# Mutational trials of a nanobody against a DNA ligase BRCT domain

The target is the BRCT domain of DNA ligase from Zymomonas mobilis subsp. mobilis.

Target sequence: LASSPLSGKIIVFTGSLQKITRDEAKRQAENLGAKVASSVSKKTNLVVAGEAAGSKLSKAKELDISIIDEDRWHRIVENDGQDSIKI

Starting nanobody (VHH), numbered sequentially along the chain: QLQLVESGGGLVQPGGSLRLSCEASGFIVEYSRMGWYRQAPGKQRELVAFIGLNGKTDYADSVKGRFTISRDNAKNTVYLQMNSLRPEDTAIYYCATTLIFGPPGSLEFAYWGKGTPVTVSS

This is the structural model for those sequences.
């Protein structure tokens, strides 16, 4: 857990998650060593955007913070935090 | 399945123009740092053009003023408009995206398409 690529990263979830609750997403991130914040700042490393994401998504783009959708988040969790998607 | 499919390459005379397209699937172009790279025979792959999440673009010095990167988020597609082409632009052109946490412009562990060849010759 402590050695995952997400360890020490600050993650923000925004929008409506389809498959899990916000609390469950937070637990997934924390199990992989990440911290979850409620707002986007310059310290944020990743934003996970569900449906109907709003101003947090716009802020992340302005600050050039990495953004992924919910499906990509689930694939990362299935791979213990790795962003390895076979092509 | 993450995929990047380049198209639009071909044979063109010096001074001509081509528009390359890169259609992405498995991820959202709007949320991604996207780049075009090229590799000429016997040379290392080099960054040609880059577009960040905030829409800022950057270009290799050798193509500034001639090439323009753009994207159409509705089509999940990135373009490279190449004008005033020269023989030294001959290369295989690749569309790529960066790792979630990689530095801007870095393609370490990036995902690449198969490339589209461009030949500039009389």

All structures and binding outcomes described here are computational predictions, not measurements.

## Trial 1: I28K

Binder I28, in CDR1, rests against D69 on a target strand. Relative to the running best, here the starting design, I28K is predicted to leave complex formation unaffected. The lysine only grazes D69 and forms no salt bridge despite its opposite charge, which suggests that the original contact contributes little. The mutation is not kept.

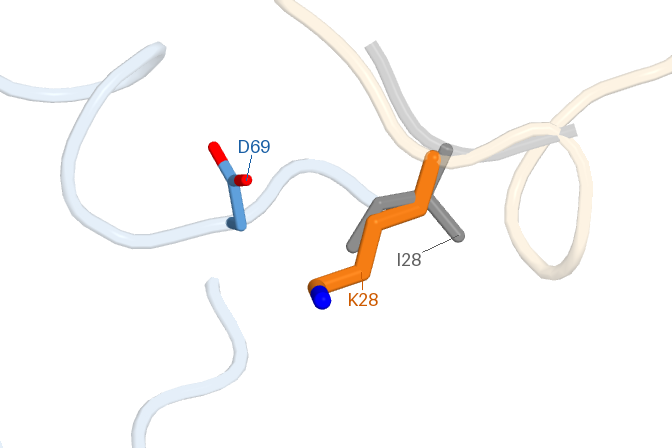
I28K beside target D69, with the old side chain in gray, the new one in orange and the target residue in blue. Dashes in these pictures mark polar contacts in a single prediction; the text counts only contacts that most of the models share.

## Trial 2: E30I

Binder E30, in CDR1, lies against K61 on a target helix and forms a salt bridge with it. Should E30I be adopted, the target is expected to be held more weakly. The variant has no reliable pose, but isoleucine cannot pair with the lysine's charge, a likely reason for the decline. E30 stays.

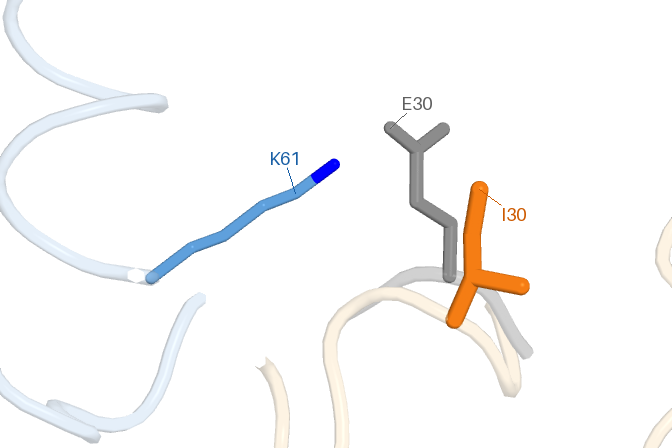
E30I shown with target K61.

## Trial 3: Y31R

Binder Y31, in CDR1, sits against L57 and K61 of the target helix and I67 of a target strand. Variant Y31R behaves in the prediction as a compromised binder. Its contacts cannot be assigned with confidence. A flexible, charged arginine probably covers this largely nonpolar patch less well than an aromatic ring, and Y31 is retained.

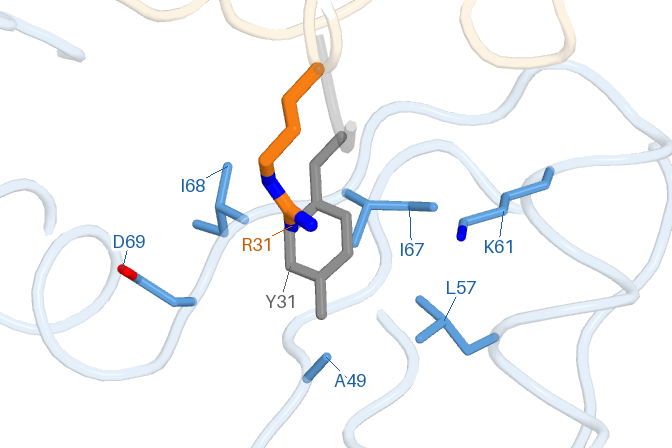
Y31R among target residues including L57, K61 and I67.

## Trial 4: I28L

This mutation exchanges the CDR1 isoleucine touching target D69 for its isomer. With I28L, the modelled association with the target seems to hold. Leucine still meets D69, while binder E30 loses its packing against target K61. Position 28 appears tolerant of changes in both shape and charge, and the running best is unchanged.

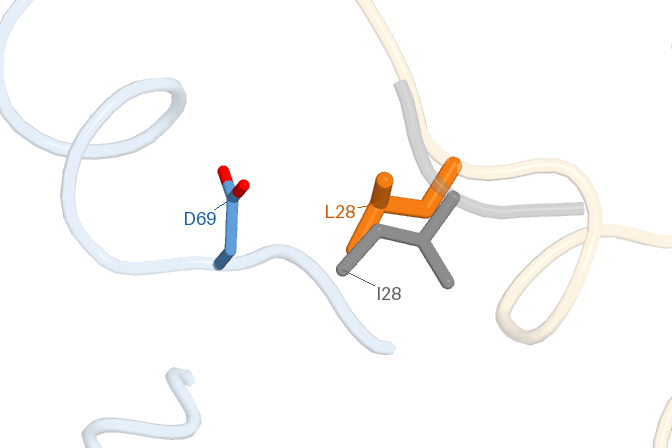
I28L next to target D69.

## Trial 5: Y31V/R33A/F101K

Three binder positions change. Y31 touches target L57, K61 and I67. R33, also in CDR1, engages a target loop, forming a salt bridge with D64 and hydrogen bonds to the D64 backbone and S66. F101, in CDR3, lies against target L6, K9, N45 and L46.

Computationally, the binder carrying Y31V/R33A/F101K binds unfavorably compared with the running best, and it is set aside. No dependable pose emerges. Two aromatic rings and a charge pair disappear together, so the loss cannot be traced to one mutation.

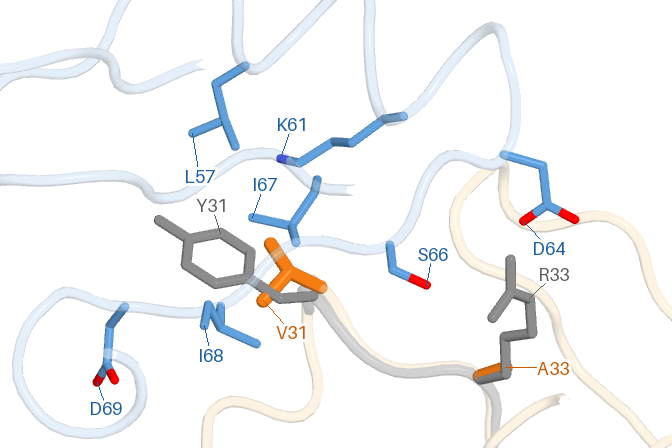
Y31V/R33A laid onto the earlier design's pose, with target residues including L57, K61, D64, S66 and I67.

## Trial 6: Y31V/R33H/F101Y

The same binder residues are mutated: Y31 by the target helix, R33 at target D64 and S66, and F101 on the patch around target L6. With Y31V/R33H/F101Y in place, predicted binding falls, and the set is not kept. The binder's placement is uncertain. Retaining a ring at 101 is not enough, perhaps because valine is too small to replace Y31 or because histidine is shorter than arginine and mostly neutral.

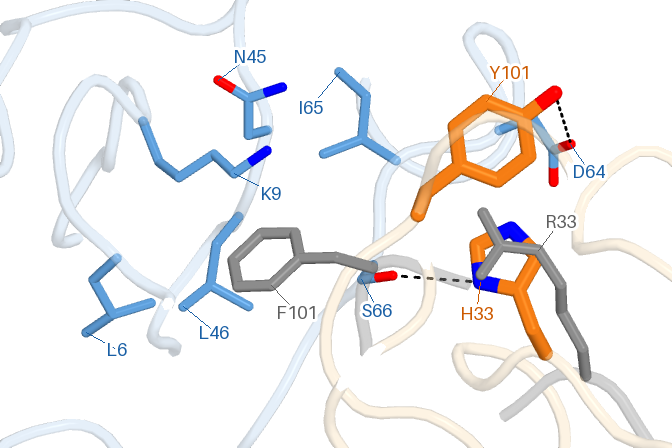
R33H/F101Y with target L6, K9, N45, L46, D64, I65 and S66.

## Trial 7: R33L

Binder R33, the partner of target D64 and S66, is now mutated alone. Relative to the running best, R33L is predicted to disfavor complex formation. The pose is too uncertain to interpret, but a leucine side chain can supply neither the salt bridge nor the hydrogen bonds, which probably explains the result. R33 stays.

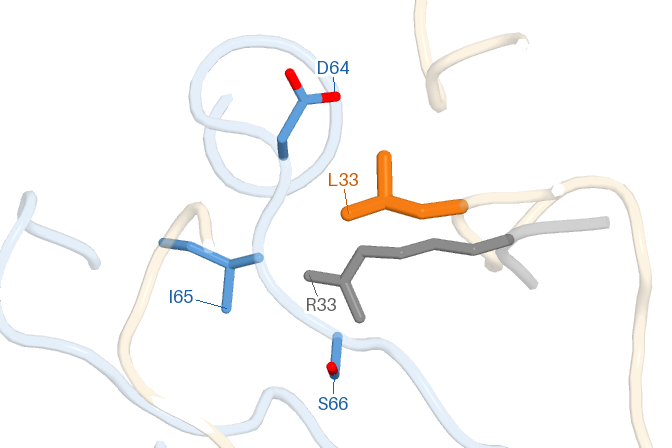
R33L beside target D64, I65 and S66.

## Trial 8: Y31N

A short amide replaces the binder ring that covers target L57, K61 and I67. Should Y31N be adopted, a weaker hold on the target is expected. No well-defined complex is obtained. Asparagine is presumably too small and polar to span the helix and strand, so the tyrosine remains.

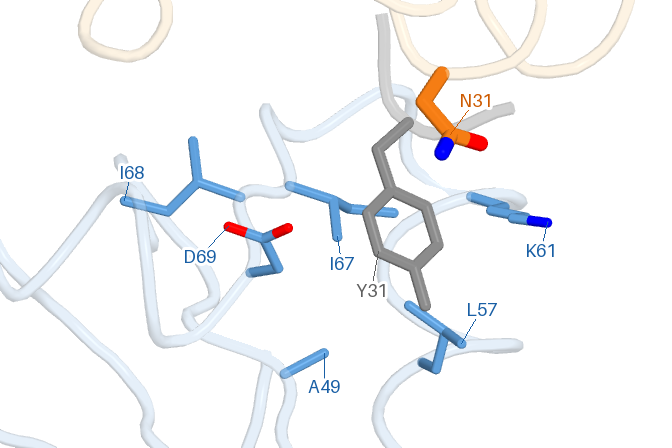
Y31N with target A49, L57, K61, I67, I68 and D69.

## Trial 9: I28K/L53Q/I100W

Each CDR receives a mutation. Binder I28 touches target D69, and L53, in CDR2, touches target K61, D64 and I65. Binder I100, in CDR3, nestles against target I68, R72 and D83 and makes a backbone hydrogen bond to S66.

Variant I28K/L53Q/I100W behaves as a poorer binder in the calculation and is dropped. Its interface is unresolved. Because I28K alone is neutral, the polar glutamine or the bulky tryptophan is the likelier cause, but the trial does not separate them.

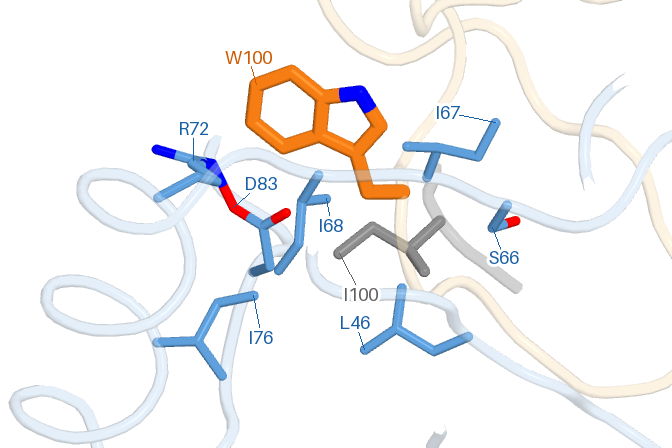
I100W among target residues including S66, I68, R72 and D83.

## Trial 10: Y31S

Serine keeps a hydroxyl at binder position 31 but removes the ring lying on target L57, K61 and I67. With Y31S, the computed association seems to deteriorate, and the mutation is not retained. The variant cannot be placed reliably. As with arginine and asparagine, the missing aromatic surface is the probable cause.

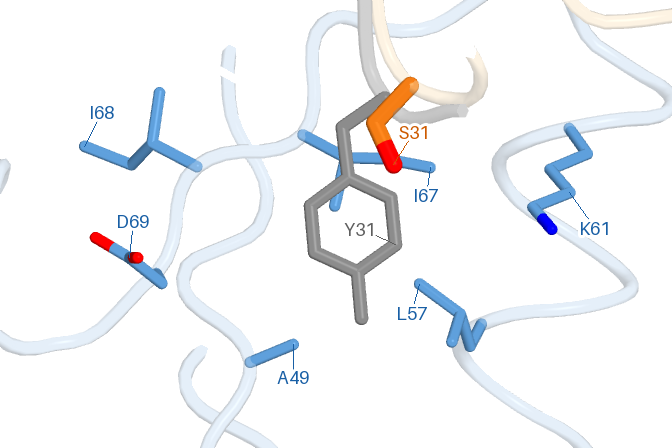
Y31S facing target residues including L57, K61 and I67.

## Trial 11: L53F

Binder L53 meets target K61, D64 and I65, where the helix gives way to a loop. Computationally, the binder carrying L53F binds less favorably than the running best. There is no trustworthy pose from which to read new contacts. Phenylalanine is still hydrophobic, so its size or rigid shape may be the difficulty. It is not carried forward.

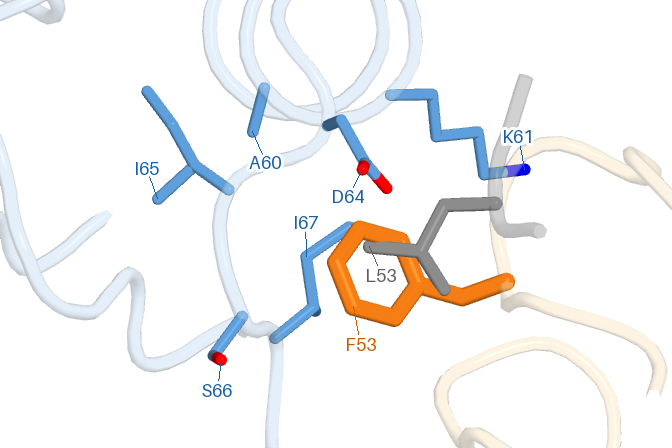
L53F near target residues including K61, D64 and I65.

## Trial 12: L53I

The same CDR2 leucine, against target K61, D64 and I65, becomes a side chain of equal size that branches nearer the backbone. With L53I in place, predicted binding rises. I53 still packs against K61 and D64, though not I65, and the backbones of binder I53 and N54 now hydrogen-bond to target D64. The altered branching may seat CDR2 better against the target loop. L53I enters the running best.

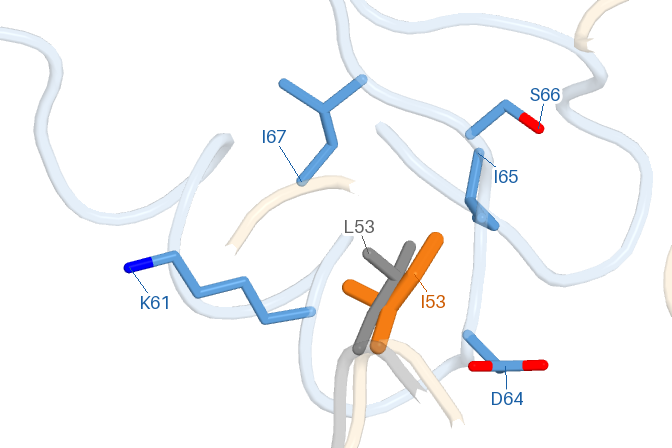
L53I with target K61, D64, I65, S66 and I67.

## Trial 13: G52L

Binder G52, in CDR2, has no side chain and makes only marginal contact with target D64. Relative to the running best, G52L is predicted to favor complex formation strongly.

L52 packs against D64, and the backbone of binder G105, in CDR3, gains a hydrogen bond to that aspartate while the one from binder N54 is lost. Leucine plausibly fills an empty space and helps enclose D64. Shielding from water could also strengthen the aspartate's salt bridge with binder R33. G52L is carried forward with L53I.

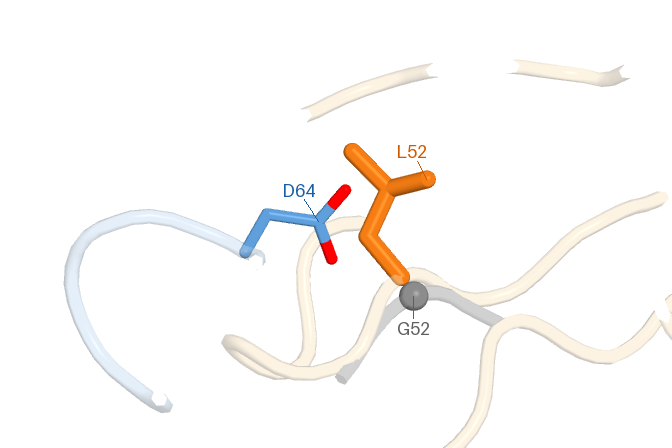
G52L beside target D64.

## Trial 14: L99S

Binder L99, in CDR3, only brushes target S66. Should L99S be adopted, the target is expected to be held about equally tightly. Serine makes similarly faint contact with S66, and binder F101 loses packing against target L46 and I76 at no evident cost. The side chain at 99 seems to contribute little. The running best stays as it is.

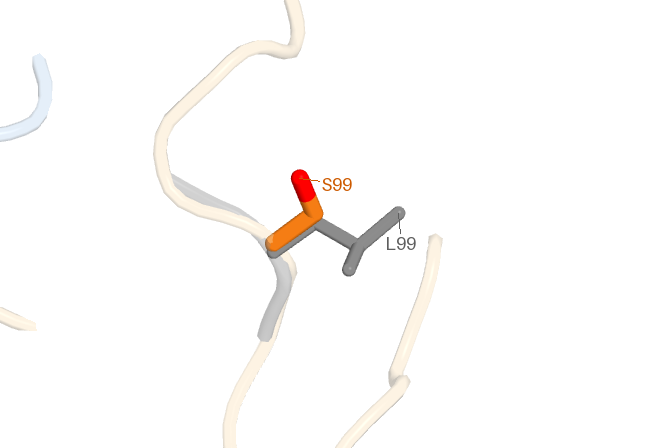
L99S, with no target residue near enough to be drawn.

## Trial 15: G26Y/L99S/G102A

All three binder residues make only light contact in the running best: G26 in CDR1 with target R72 and R75, and L99 and G102 in CDR3 with target S66 and N45, respectively. Variant G26Y/L99S/G102A behaves in the prediction as an improved binder and becomes the running best.

Y26 makes a backbone hydrogen bond to R75 on a target helix, as G26 does in the starting design, while S99 and A102 merely skim target S66. Binder P104 gains packing on target D64, whereas binder I53, I100 and F101 lose it on target I65, R72 and L46, respectively. These exchanges do not clearly explain the gain. Replacing two glycines may stiffen the loops, but no single mutation can be credited.

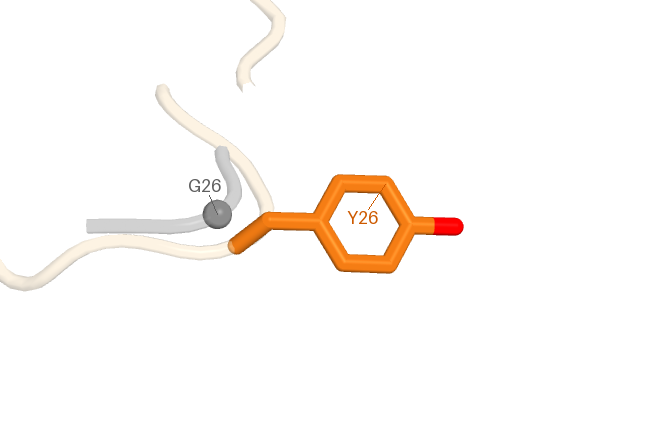
G26Y, with no target residue close enough to be drawn.

## Trial 16: Y31Q

Binder Y31 still covers target L57, K61 and I67. With Y31Q, the modelled association seems to deteriorate sharply. Glutamine retains only the I67 contact. Binder I28, E30 and F101 also lose packing on target D69, K61 and K9, respectively, although binder I53 gains target I65 and F101 gains target D83. The ring appears both to bridge helix and strand and to steady its CDR1 neighbors. Y31 is kept.

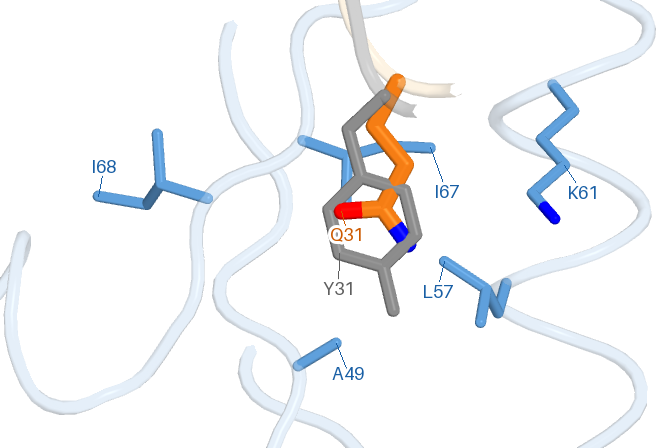
Y31Q with target A49, L57, K61, I67 and I68.

## Trial 17: R33S

Binder R33 packs against target D64, pairs with its charge, and hydrogen-bonds to its backbone and to target S66. Computationally, the binder carrying R33S binds far less favorably than the running best. Serine scarcely reaches D64 and makes none of these bonds. Elsewhere, binder I100 gains contact with target I76, and binder F101 loses target K9. Together with R33L, this suggests that the site needs arginine's reach and charge, so R33 remains.

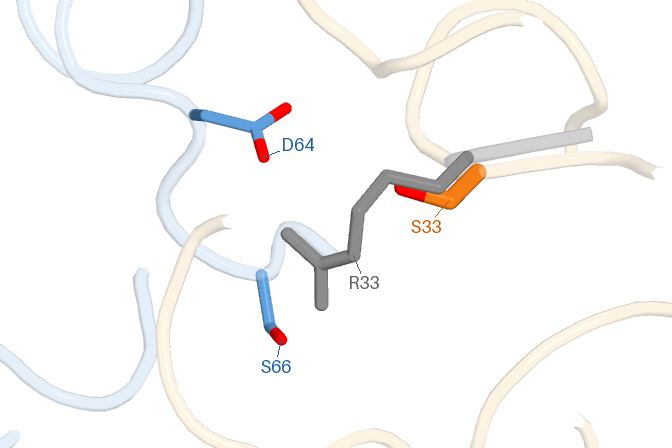
R33S next to target D64 and S66.

## Trial 18: F27Q/E30D/I100L

In CDR1, binder F27 grazes target R72 and E30 forms the salt bridge with target K61. Binder I100 lies against target L46, I68 and D83, with a backbone hydrogen bond to S66. With F27Q/E30D/I100L in place, predicted binding falls steeply, and the set is not adopted.

Q27 has no stable target contact, and D30 hardly reaches K61. L100 keeps the S66 bond and the I68 and D83 contacts but trades L46 for R72. Binder Y26 exchanges its bond to target R75 for packing on R72, I28 leaves target D69, and Y31 loses target L57 while gaining a backbone bond with I67. Binder I53 also picks up target I65. The broken salt bridge and rearranged CDR1 contacts are plausible causes, although no mutation is isolated.

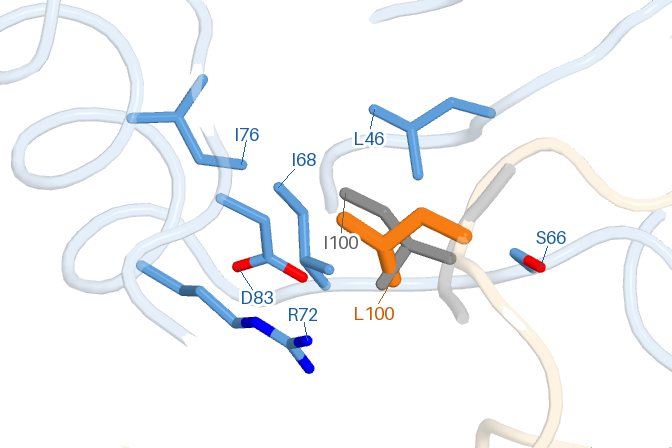
I100L among target L46, S66, I68, R72, I76 and D83.

## Trial 19: F101Y

Binder F101 now rests on P5, L6 and K9, loop residues near the target's N terminus. Relative to the running best, F101Y is predicted to leave complex formation essentially unaffected. Tyrosine keeps P5 and L6, loses K9 and hydrogen-bonds to the backbone of target G81. The gain and loss may offset each other, and F101 is retained.

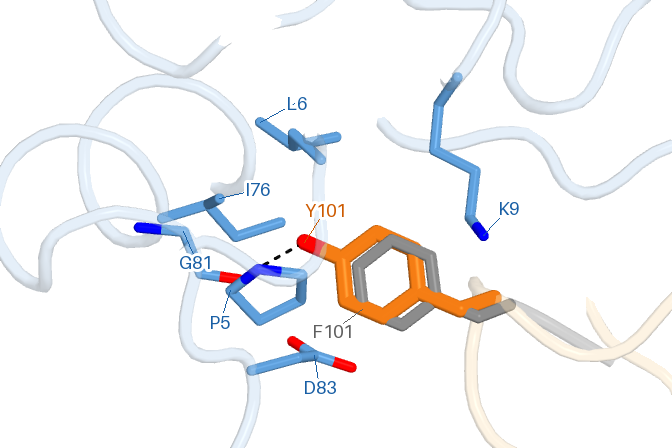
F101Y with target P5, L6, K9, I76, G81 and D83.

## The G26Y/G52L/L53I/L99S/G102A design

The best design overall combines the mutations of trials 12, 13 and 15 and is predicted to bind far better than the start, with a confidently modelled interface.

Final sequence: QLQLVESGGGLVQPGGSLRLSCEASYFIVEYSRMGWYRQAPGKQRELVAFILINGKTDYADSVKGRFTISRDNAKNTVYLQMNSLRPEDTAIYYCATTSIFAPPGSLEFAYWGKGTPVTVSS

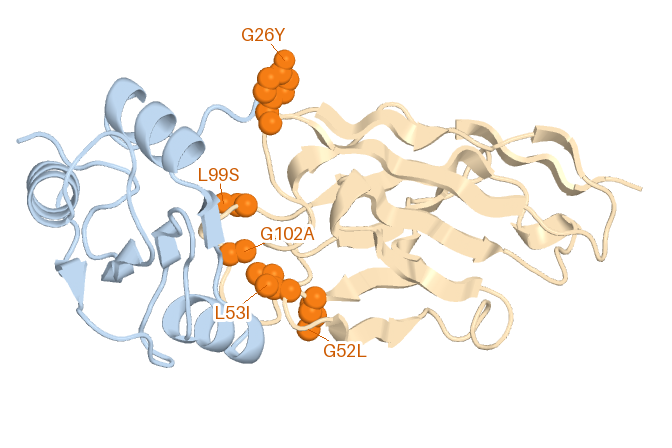
The whole final complex, with the target in pale blue, the binder in pale orange and the side chains that differ from the start as orange spheres.

## What the target wants from a binder

The predictions favor a binder that surrounds target D64. Arginine at binder position 33 supplies charge and hydrogen bonds, leucine at 52 and isoleucine at 53 supply aliphatic packing, and P104 and G105 contribute from CDR3. Next to this site, they favor tyrosine at 31 across target L57, K61 and I67, and glutamate at 30 to pair with K61.

Binder I100 and F101 add hydrophobic contacts around target I68 and L6. Either phenylalanine or tyrosine serves at 101, while the preference for isoleucine at 100 is tentative because it is never mutated alone. Positions 28 and 99 tolerate the replacements tried, and Y26 and A102 are supported only as a set with S99.

The changes to avoid, by these predictions, are replacing the ring at 31 with a small, polar or charged side chain, removing the charge at 30 or 33, leaving 52 without a side chain, and placing a bulky ring at 53.